# Designing a minibinder along a strand of CheD

An arginine on an exposed strand offers a binder a positive charge, a long side chain to lean against and a backbone to pair with. It belongs to our target, the probable chemoreceptor glutamine deamidase CheD from bacteria.

Target sequence: MSSETWGASADEAERRRWFDPTFKIMAVKVLPGEHYVSTAGQEMIVTVLGSCVAACVWDTRMRIGGMNHFMLPDSGSGGDVPVDKAMRFGNFAMEELINDVLRRGGRRDSLEIKVFGGGNVLPGMGGAGTGSAPIGDRNAIFVRQYLSEEGYRITAEDLGGPHPRRIHFFPRLGKVIRLFLKKDVERAVLNREMSYRSRLQTVQVEGEIELFD

Starting minibinder, 75 residues: MKKKKIRAKIDFIELKDGDEEDILQINEDDIEEVLNEYAKENPDDVGKTKKIKVTVTNNKGKEFKVKVTAKIIEE

Here is the predicted structure of the unmutated complex.
């Protein structure tokens, strides 16, 4: 059985690394389901968020940091993953990022964590008149609750609202620059999120054993 | 006796379309200086997160406005 999953390969990781001529800095893009921790001093980590969330974790002592990008799988209806599996997926996404920072010399008591995303960009995915919370709100609630329960302080947040975001995280400095994306980009973000959401349902059902086994 | 010190802590910087090249050439100490003056003049905002427009000069001498989300704190 291949150990490769829907995550990045070495070739994919290199193709997602570029010198950004506008920002004049090396950039690394984090795609849905991924995380990246920077050990290079002169790079930014970039992601685009609709209803997904990103946590930017920065160790203030070592001046290293990383960012993830995830959403919870759907739960609670036929064909969906069970709620406890969805929560474990979210826990895993957060633990992978935080443990990677710690492995590189970070300490839990030195972390500053900023969270972004959780927007209401997916039409028909909950909200008023449906009896269920919007998908973005569920992701935002999860990340707040996880960090509170694990004893981490959120030092900044920008969650919710109707717009997708592009996040630029500078892990040496702990600095974040956030852009609200325009309507002409919104459809592309929506399509990417629908594709990721669909993959999560398939991967959670079939590939869950590989993640936990 | 410790003096109370009212300061601003930057949460994040808002990028406006078209400002990408200039925003990375700002000295953040200049932003913090302006924000800390705001904080001292607005002690009722302690505990609040504020969106503050700051006029700064980049490394090339160009002035522009940047919007910063910052938390007003007392330490």
């Amino acid at each position: 059985m291949s150990s490769e999953t829907w995550g990045a390969s070495a070739d994919e990781a290199e193709r997602r690394r570029w010198f950004d001529p506008t920002f004049k800095i090396m950039a690394v893009k984090v795609l849905p389901g991924e995380h990246y921790v920077s050990t290079a001093g002169q790079e930014m980590i970039v992601t685009v968020l609709g209803s997904c969330v990103a946590a930017c974790v920065w160790d203030t002592r070592m001046r290293i940091g990383g960012m993830n990008h995830f959403m919870l799988p759907d739960s609670g209806s036929g064909g969906d993953v069970p709620v406890d599996k969805a929560m474990r997926f979210g826990n895993f996404a957060m633990e992978e990022l935080i443990n990677d920072v710690l492995r590189r010399g970070g300490r839990r008591d030195s972390l500053e964590i900023k969270v972004f995303g959780g927007g209401n960009v997916l039409p028909g995915m909950g909200g008023a008149g449906t009896g269920s919370a919007p998908i973005g709100d569920r992701n935002a609630i999860f990340v707040r609750q996880y960090l509170s329960e694990e004893g981490y302080r959120i030092t900044a947040e920008d969650l919710g609202g109707p717009h997708p975001r592009r996040i630029h995280f500078f892990p040496r400095l702990g600095k974040v620059i956030r852009l609200f994306l325009k309507k002409d980009v919104e459809r592309a973000v929506l399509n990417r999120e629908m594709s990721y959401r669909s993959r999560l349902q398939t991967v959670q059902v079939e590939g869950e054993i590989e993640l936990f086994d | 006796m410790k003096k109370k010190k009212i300061r601003a802590k930057i949460d994040f910087i808002e990028l406006k379309d078209g400002d990408e090249e200039d925003i990375l050439q700002i000295n953040e100490d200049d932003i913090e200086e302006v924000l800390n003056e705001y904080a001292k003049e607005n002690p009722d905002d302690v505990g609040k997160t504020k969106k503050i427009k700051v006029t700064v000069t980049n490394n090339k001498g160009k002035e522009f406005k940047v919007k910063v989300t910052a938390k007003i704190i007392e330490e």

That arginine is the target's Arg178. The binder's first strand pairs with it and with target Val176, while the following loop reaches target Phe23 and Lys182. All structures and binding effects here are computed, and only experiments could confirm them.

Each candidate makes substitutions in the binder and is compared with the parent, the best design so far.

## The paired strand, loop and helix

Q: What happens with glutamate in place of Asp17 and threonine in place of Leu24?

A: The candidate ranks better and becomes the parent. Both loop positions keep their partners: Glu17 forms a salt bridge with target Lys182, and Thr24 rests against target Phe23. The contacts do not explain the gain.

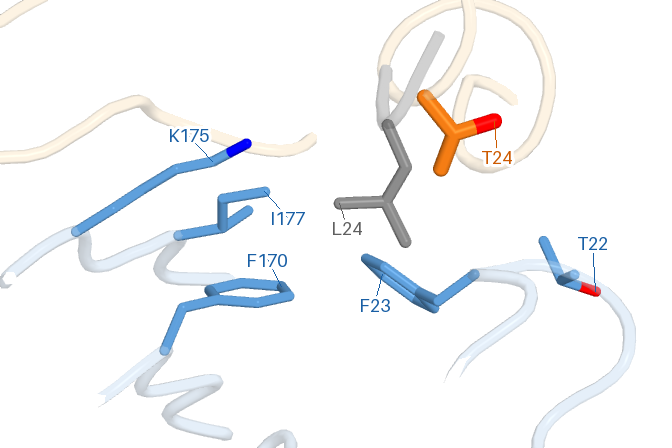
Threonine (orange) in place of Leu24 (gray), with target residues in blue, including Thr22, Phe23 and Ile177. These views use one predicted model apiece and draw its polar contacts as dashes; only those that persist from model to model count as bonds in the text.

Q: How does the helix take tyrosine in place of Gln25?

A: Predicted affinity is lower, so the parent stays. The glutamine has no lasting partner, whereas the ring reaches target Lys24. An added contact is evidently not enough.

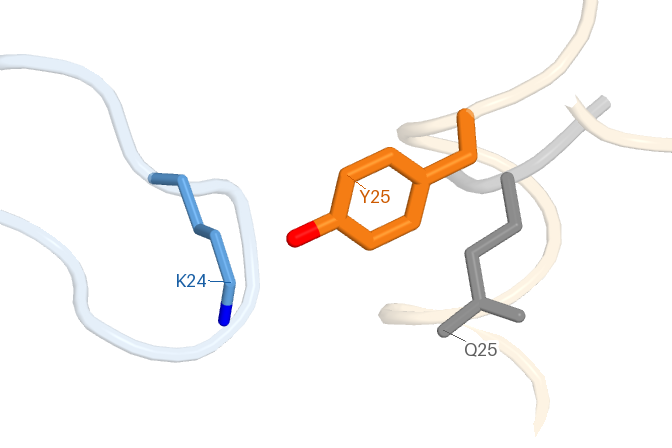
Tyrosine in place of Gln25, beside target Lys24.

Q: What about leucine in place of Phe12, tyrosine in place of Ile23 and glutamate in place of Ile26?

A: This scores above the parent, and all three carry forward. On the strand, Leu12 keeps target Phe116 and Val176, leaves target Asp158 and Arg178, and gains target Ala156, a nonpolar setting that should suit leucine. In the loop, Tyr23 lies against target Phe23, whereas isoleucine only grazed target Ile177. Position 26 still has no regular partner.

The pose also shifts: binder Lys9 meets target Trp58, and binder Thr24 leaves target Phe23. No single substitution can take the credit.

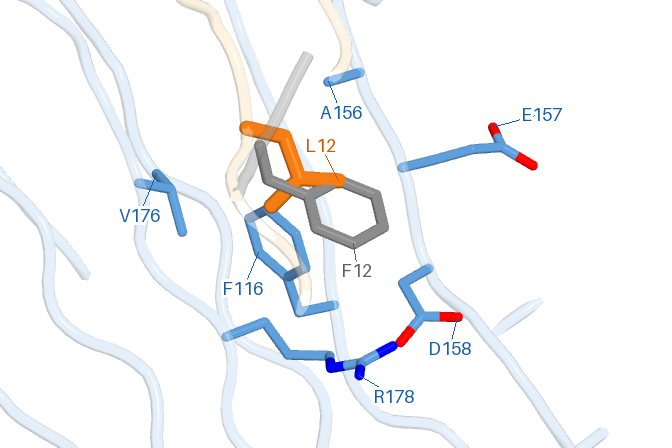
Leucine in place of Phe12, among target Phe116, Ala156, Asp158, Val176 and Arg178.

Q: Suppose we put aspartate in place of Glu14 and arginine in place of Glu21?

A: The design ranks far worse. Asp14 preserves the strand's salt bridge to target Arg178, but Arg21 loses the one that Glu21 now makes with target Lys182. Charge reversal is a plausible cause, though the shorter acid may contribute.

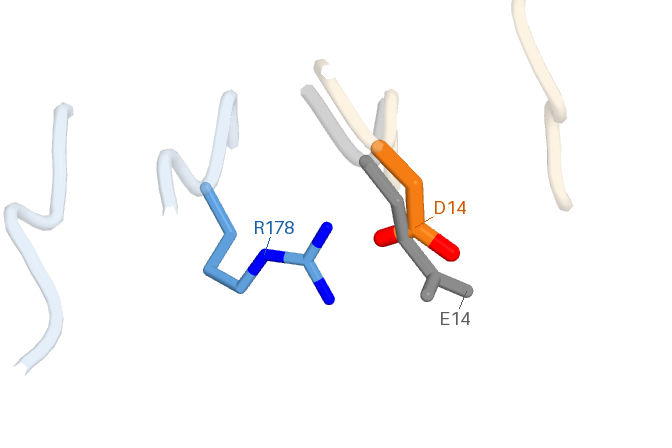
Aspartate in place of Glu14, beside target Arg178.

Q: What does asparagine in place of Leu12 do?

A: Predicted affinity is far lower, and no reliable pose emerges. Asparagine is close to leucine in size, so the likely problem is its polar amide, poorly suited to the hydrophobic patch of target Phe116, Ala156 and Val176.

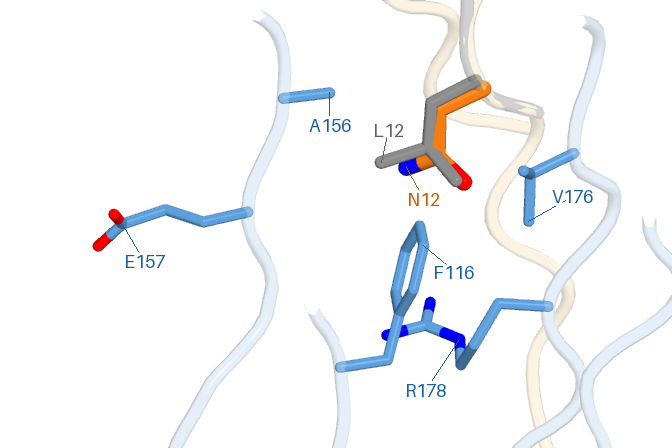
Asparagine in place of Leu12, with target Phe116, Ala156 and Val176.

Q: How does tyrosine in place of Gln25 fare in the present parent?

A: It ranks better and is kept. Where glutamine only brushes target Thr22 and Phe23, Tyr25 makes a backbone hydrogen bond with target Thr22 and lies against target Phe23 and Lys24. The same substitution ranked worse earlier, so the shifted pose or nearby binder Tyr23 probably lets the ring settle more fully.

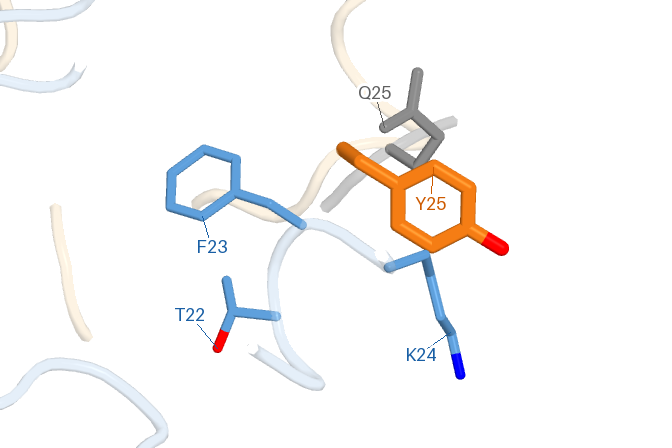
Tyrosine in place of Gln25, with target Thr22, Phe23 and Lys24.

## The acidic loop and the scaffold behind it

Q: What follows from proline in place of Lys16 and valine in place of Ile52?

A: The candidate scores below the parent. Position 16 hardly meets the target either way, and position 52 stays off the interface, but the loop rearranges. The backbone bond to target Phe180 passes from binder Leu15 to Gly18, and binder Asp19 replaces Glu20 and Glu21 at target Lys182. The exchange appears unfavorable.

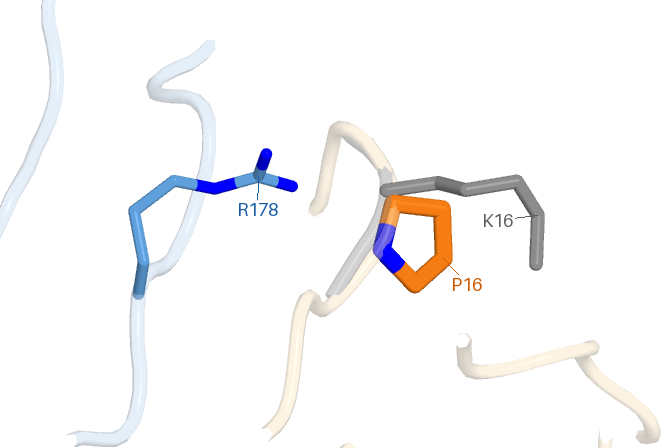
Proline in place of Lys16, near target Arg178.

Q: And glutamate in place of Asn59?

A: The ranking is essentially unchanged, and the parent stays. Neither side chain at this loop position engages the target consistently.

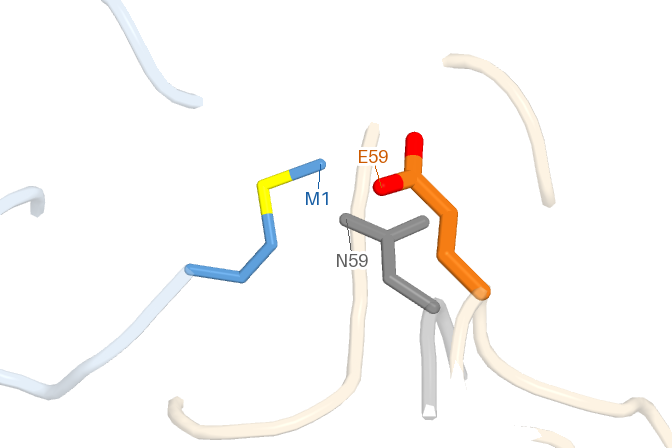
Glutamate in place of Asn59, with target Met1.

Q: What if leucine in place of Ile31 accompanies glutamate in place of Asn59?

A: Predicted affinity is lower. Neither position holds a target contact, yet binder Tyr23 loses touch with target Ile177. Since Glu59 alone is neutral, suspicion falls on Leu31, which may alter how the helix supports the loop.

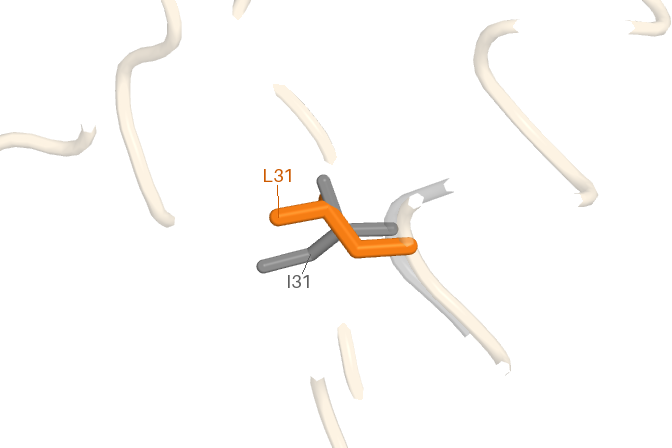
Leucine in place of Ile31 in the binder.

Q: Where do proline in place of Glu20 and proline in place of Lys53 leave us?

A: The pair ranks worse. Glu20 rests on target Leu179 and pairs with target Lys182, whereas Pro20 merely skims target Thr22. Binder Glu21 loses its salt bridge too. Pro53 has no target partner but may disturb the binder's second strand, since proline lacks a backbone amide hydrogen.

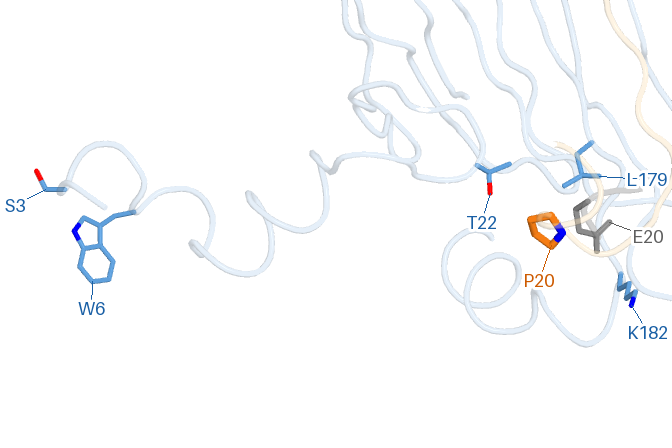
Proline in place of Glu20, with target Thr22, Leu179 and Lys182.

Q: What is the effect of lysine in place of Glu63?

A: It scores about level with the parent and is not kept. This third-strand position has no stable target contact with either charge, which probably explains the tolerance.

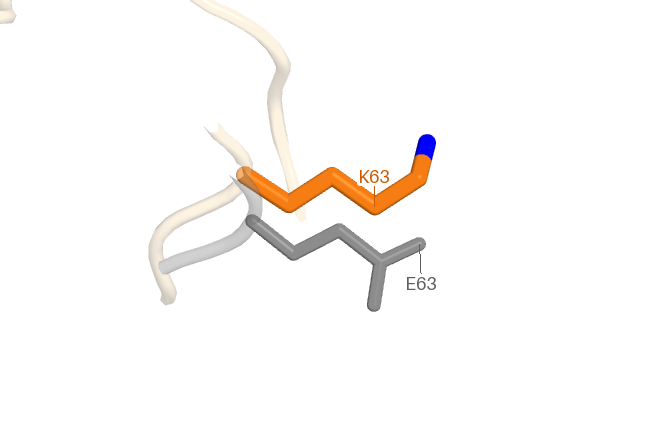
Lysine in place of Glu63 in the binder.

## The sheet and its flanking contacts

Q: How about threonine in place of Ile13 and phenylalanine in place of Tyr25?

A: Predicted affinity is far lower, and the binder cannot be placed with confidence. In the parent, Ile13 pairs its backbone with target Val176 and Arg178 and covers target Ile177. Threonine offers less nonpolar surface there, while phenylalanine removes a hydroxyl from the ring beside target Phe23. Either loss could matter.

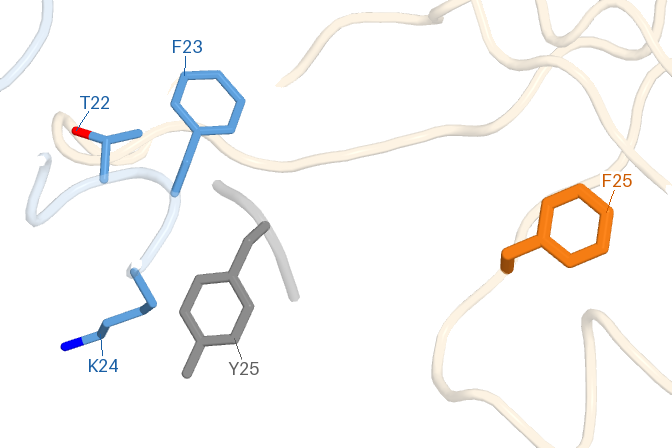
Phenylalanine in place of Tyr25, overlaid on the parent's pose, with target Thr22, Phe23 and Lys24.

Q: What does proline in place of Lys16 do alone?

A: It ranks worse. Binder Leu15 again loses its backbone bond to target Phe180, and binder Glu20 and Glu21 release target Lys182. New contacts, including a salt bridge from binder Glu20 to target Arg166, do not compensate. Proline thus suffices to rearrange the loop, presumably by restricting the backbone.

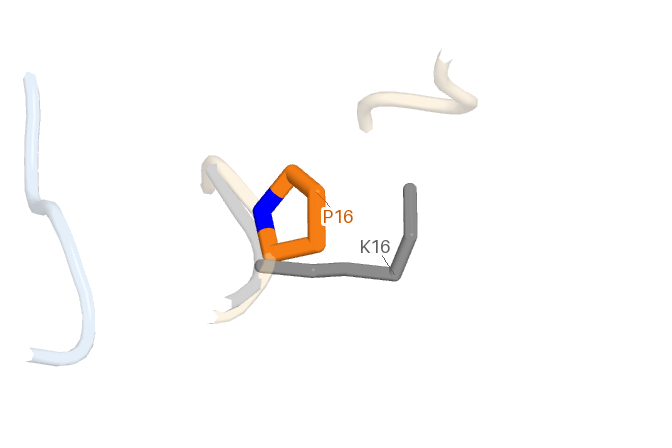
Proline in place of Lys16 in the binder.

Q: What comes of alanine in place of Leu12 and aspartate in place of Glu21?

A: The design scores far below the parent and has no dependable pose. Alanine is probably too small to fill the patch around target Phe116, although aspartate's shorter reach toward target Lys182 may also count.

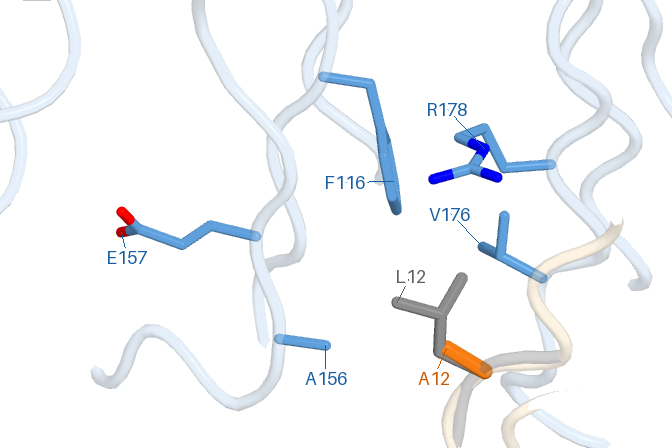
Alanine in place of Leu12, overlaid on the parent's pose, with target Phe116, Ala156 and Val176.

Q: And lysine in place of Thr57?

A: Predicted affinity is about the same, so the parent remains. Neither residue at this second-strand position has a persistent target partner.

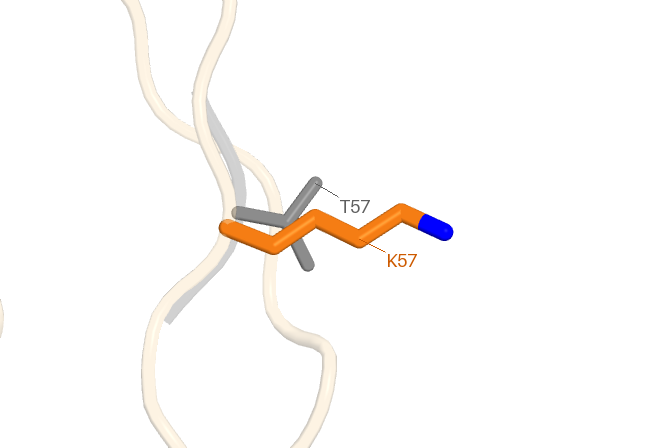
Lysine in place of Thr57 in the binder.

Q: What happens with asparagine in place of Asp11 and lysine in place of Glu17?

A: The candidate ranks far worse. Asn11 keeps the backbone bond to target Val176 but loses the salt bridge to target Lys114. Position 17 leaves target Lys182 for target His163, and binder Leu15 loses its hold on target Ile177 and Phe180. Both substitutions remove an acid beside a target lysine, suggesting a poorer charge match.

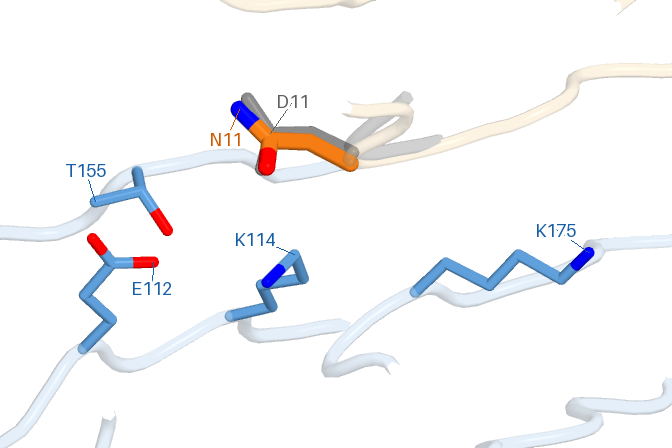
Asparagine in place of Asp11, with target Glu112, Lys114, Thr155 and Lys175.

Q: Suppose we combine alanine in place of Leu15, arginine in place of Glu17 and phenylalanine in place of Tyr23?

A: Predicted affinity is far lower. Ala15 still bonds to target Arg178 but gives up target Ile177, Leu179 and Phe180. Arg17 leaves target Lys182 and gains a hydrogen bond to target His163 and a salt bridge to target Glu186, while the binder's ring at 23 keeps its partners. Lost packing along the strand may outweigh those gains.

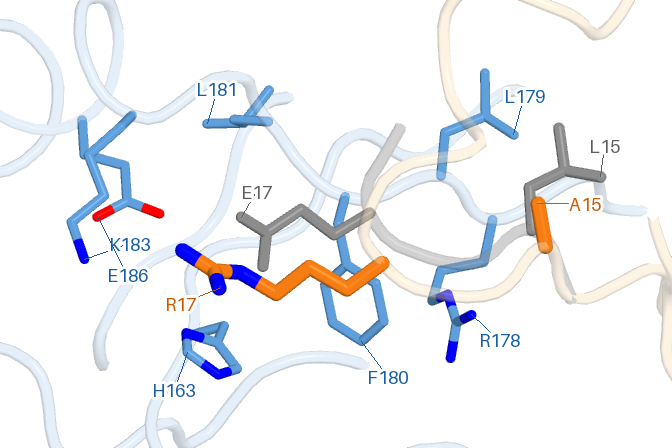
Arginine in place of Glu17 and alanine in place of Leu15, with target His163, Arg178, Leu179, Phe180 and Glu186.

Q: What about phenylalanine in place of each of Glu17, Glu20 and Tyr25?

A: This scores below the parent. Phe17 spreads over target His163 and Phe180 through Lys182, and Phe20 touches target Phe23 and Leu179. However, the loop's salt bridges to target Lys182 vanish, and Phe25 retains only a glancing contact with target Phe23. Added nonpolar contact apparently cannot repay these losses.

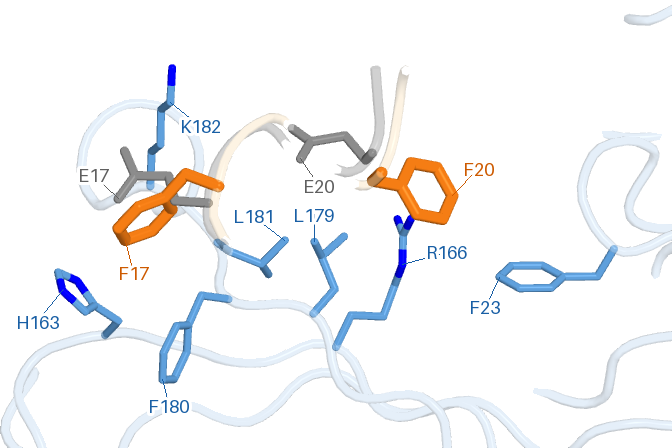
Phenylalanine in place of Glu17 and Glu20, with target Phe23, His163, Leu179, Phe180 and Lys182.

## The whole interface

The best design carries Leu12, Glu17, Tyr23, Thr24, Tyr25 and Glu26. It ranks far better than the start, and its interface is predicted with confidence.

Final sequence: MKKKKIRAKIDLIELKEGDEEDYTYENEDDIEEVLNEYAKENPDDVGKTKKIKVTVTNNKGKEFKVKVTAKIIEE

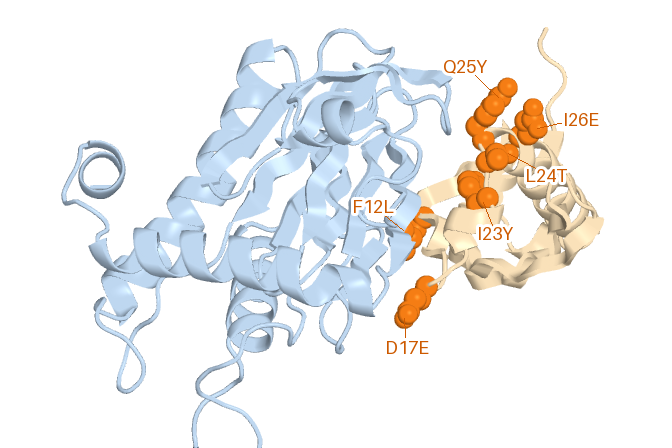
The final complex, with the target pale blue, the binder pale orange and side chains that differ from the start as orange spheres.

The predictions favor a binder strand paired with target Val176, Arg178 and Phe180 and carrying substantial hydrophobic side chains: Leu12 for the patch at target Phe116, and Ile13 and Leu15 for the surface of target Ile177 and Leu179. They favor acids around this core, with Asp11 facing target Lys114, Glu14 facing target Arg178, and Glu17, Glu20 and Glu21 near target Lys182, though that evidence comes from combined substitutions. Binder Tyr23 and Tyr25 suit the region of target Phe23, with the benefit of Tyr25 depending on its surroundings.

The predictions argue against small or polar residues at the strand's hydrophobic positions, proline in the acidic loop, and trading that loop's acids for basic or aromatic side chains.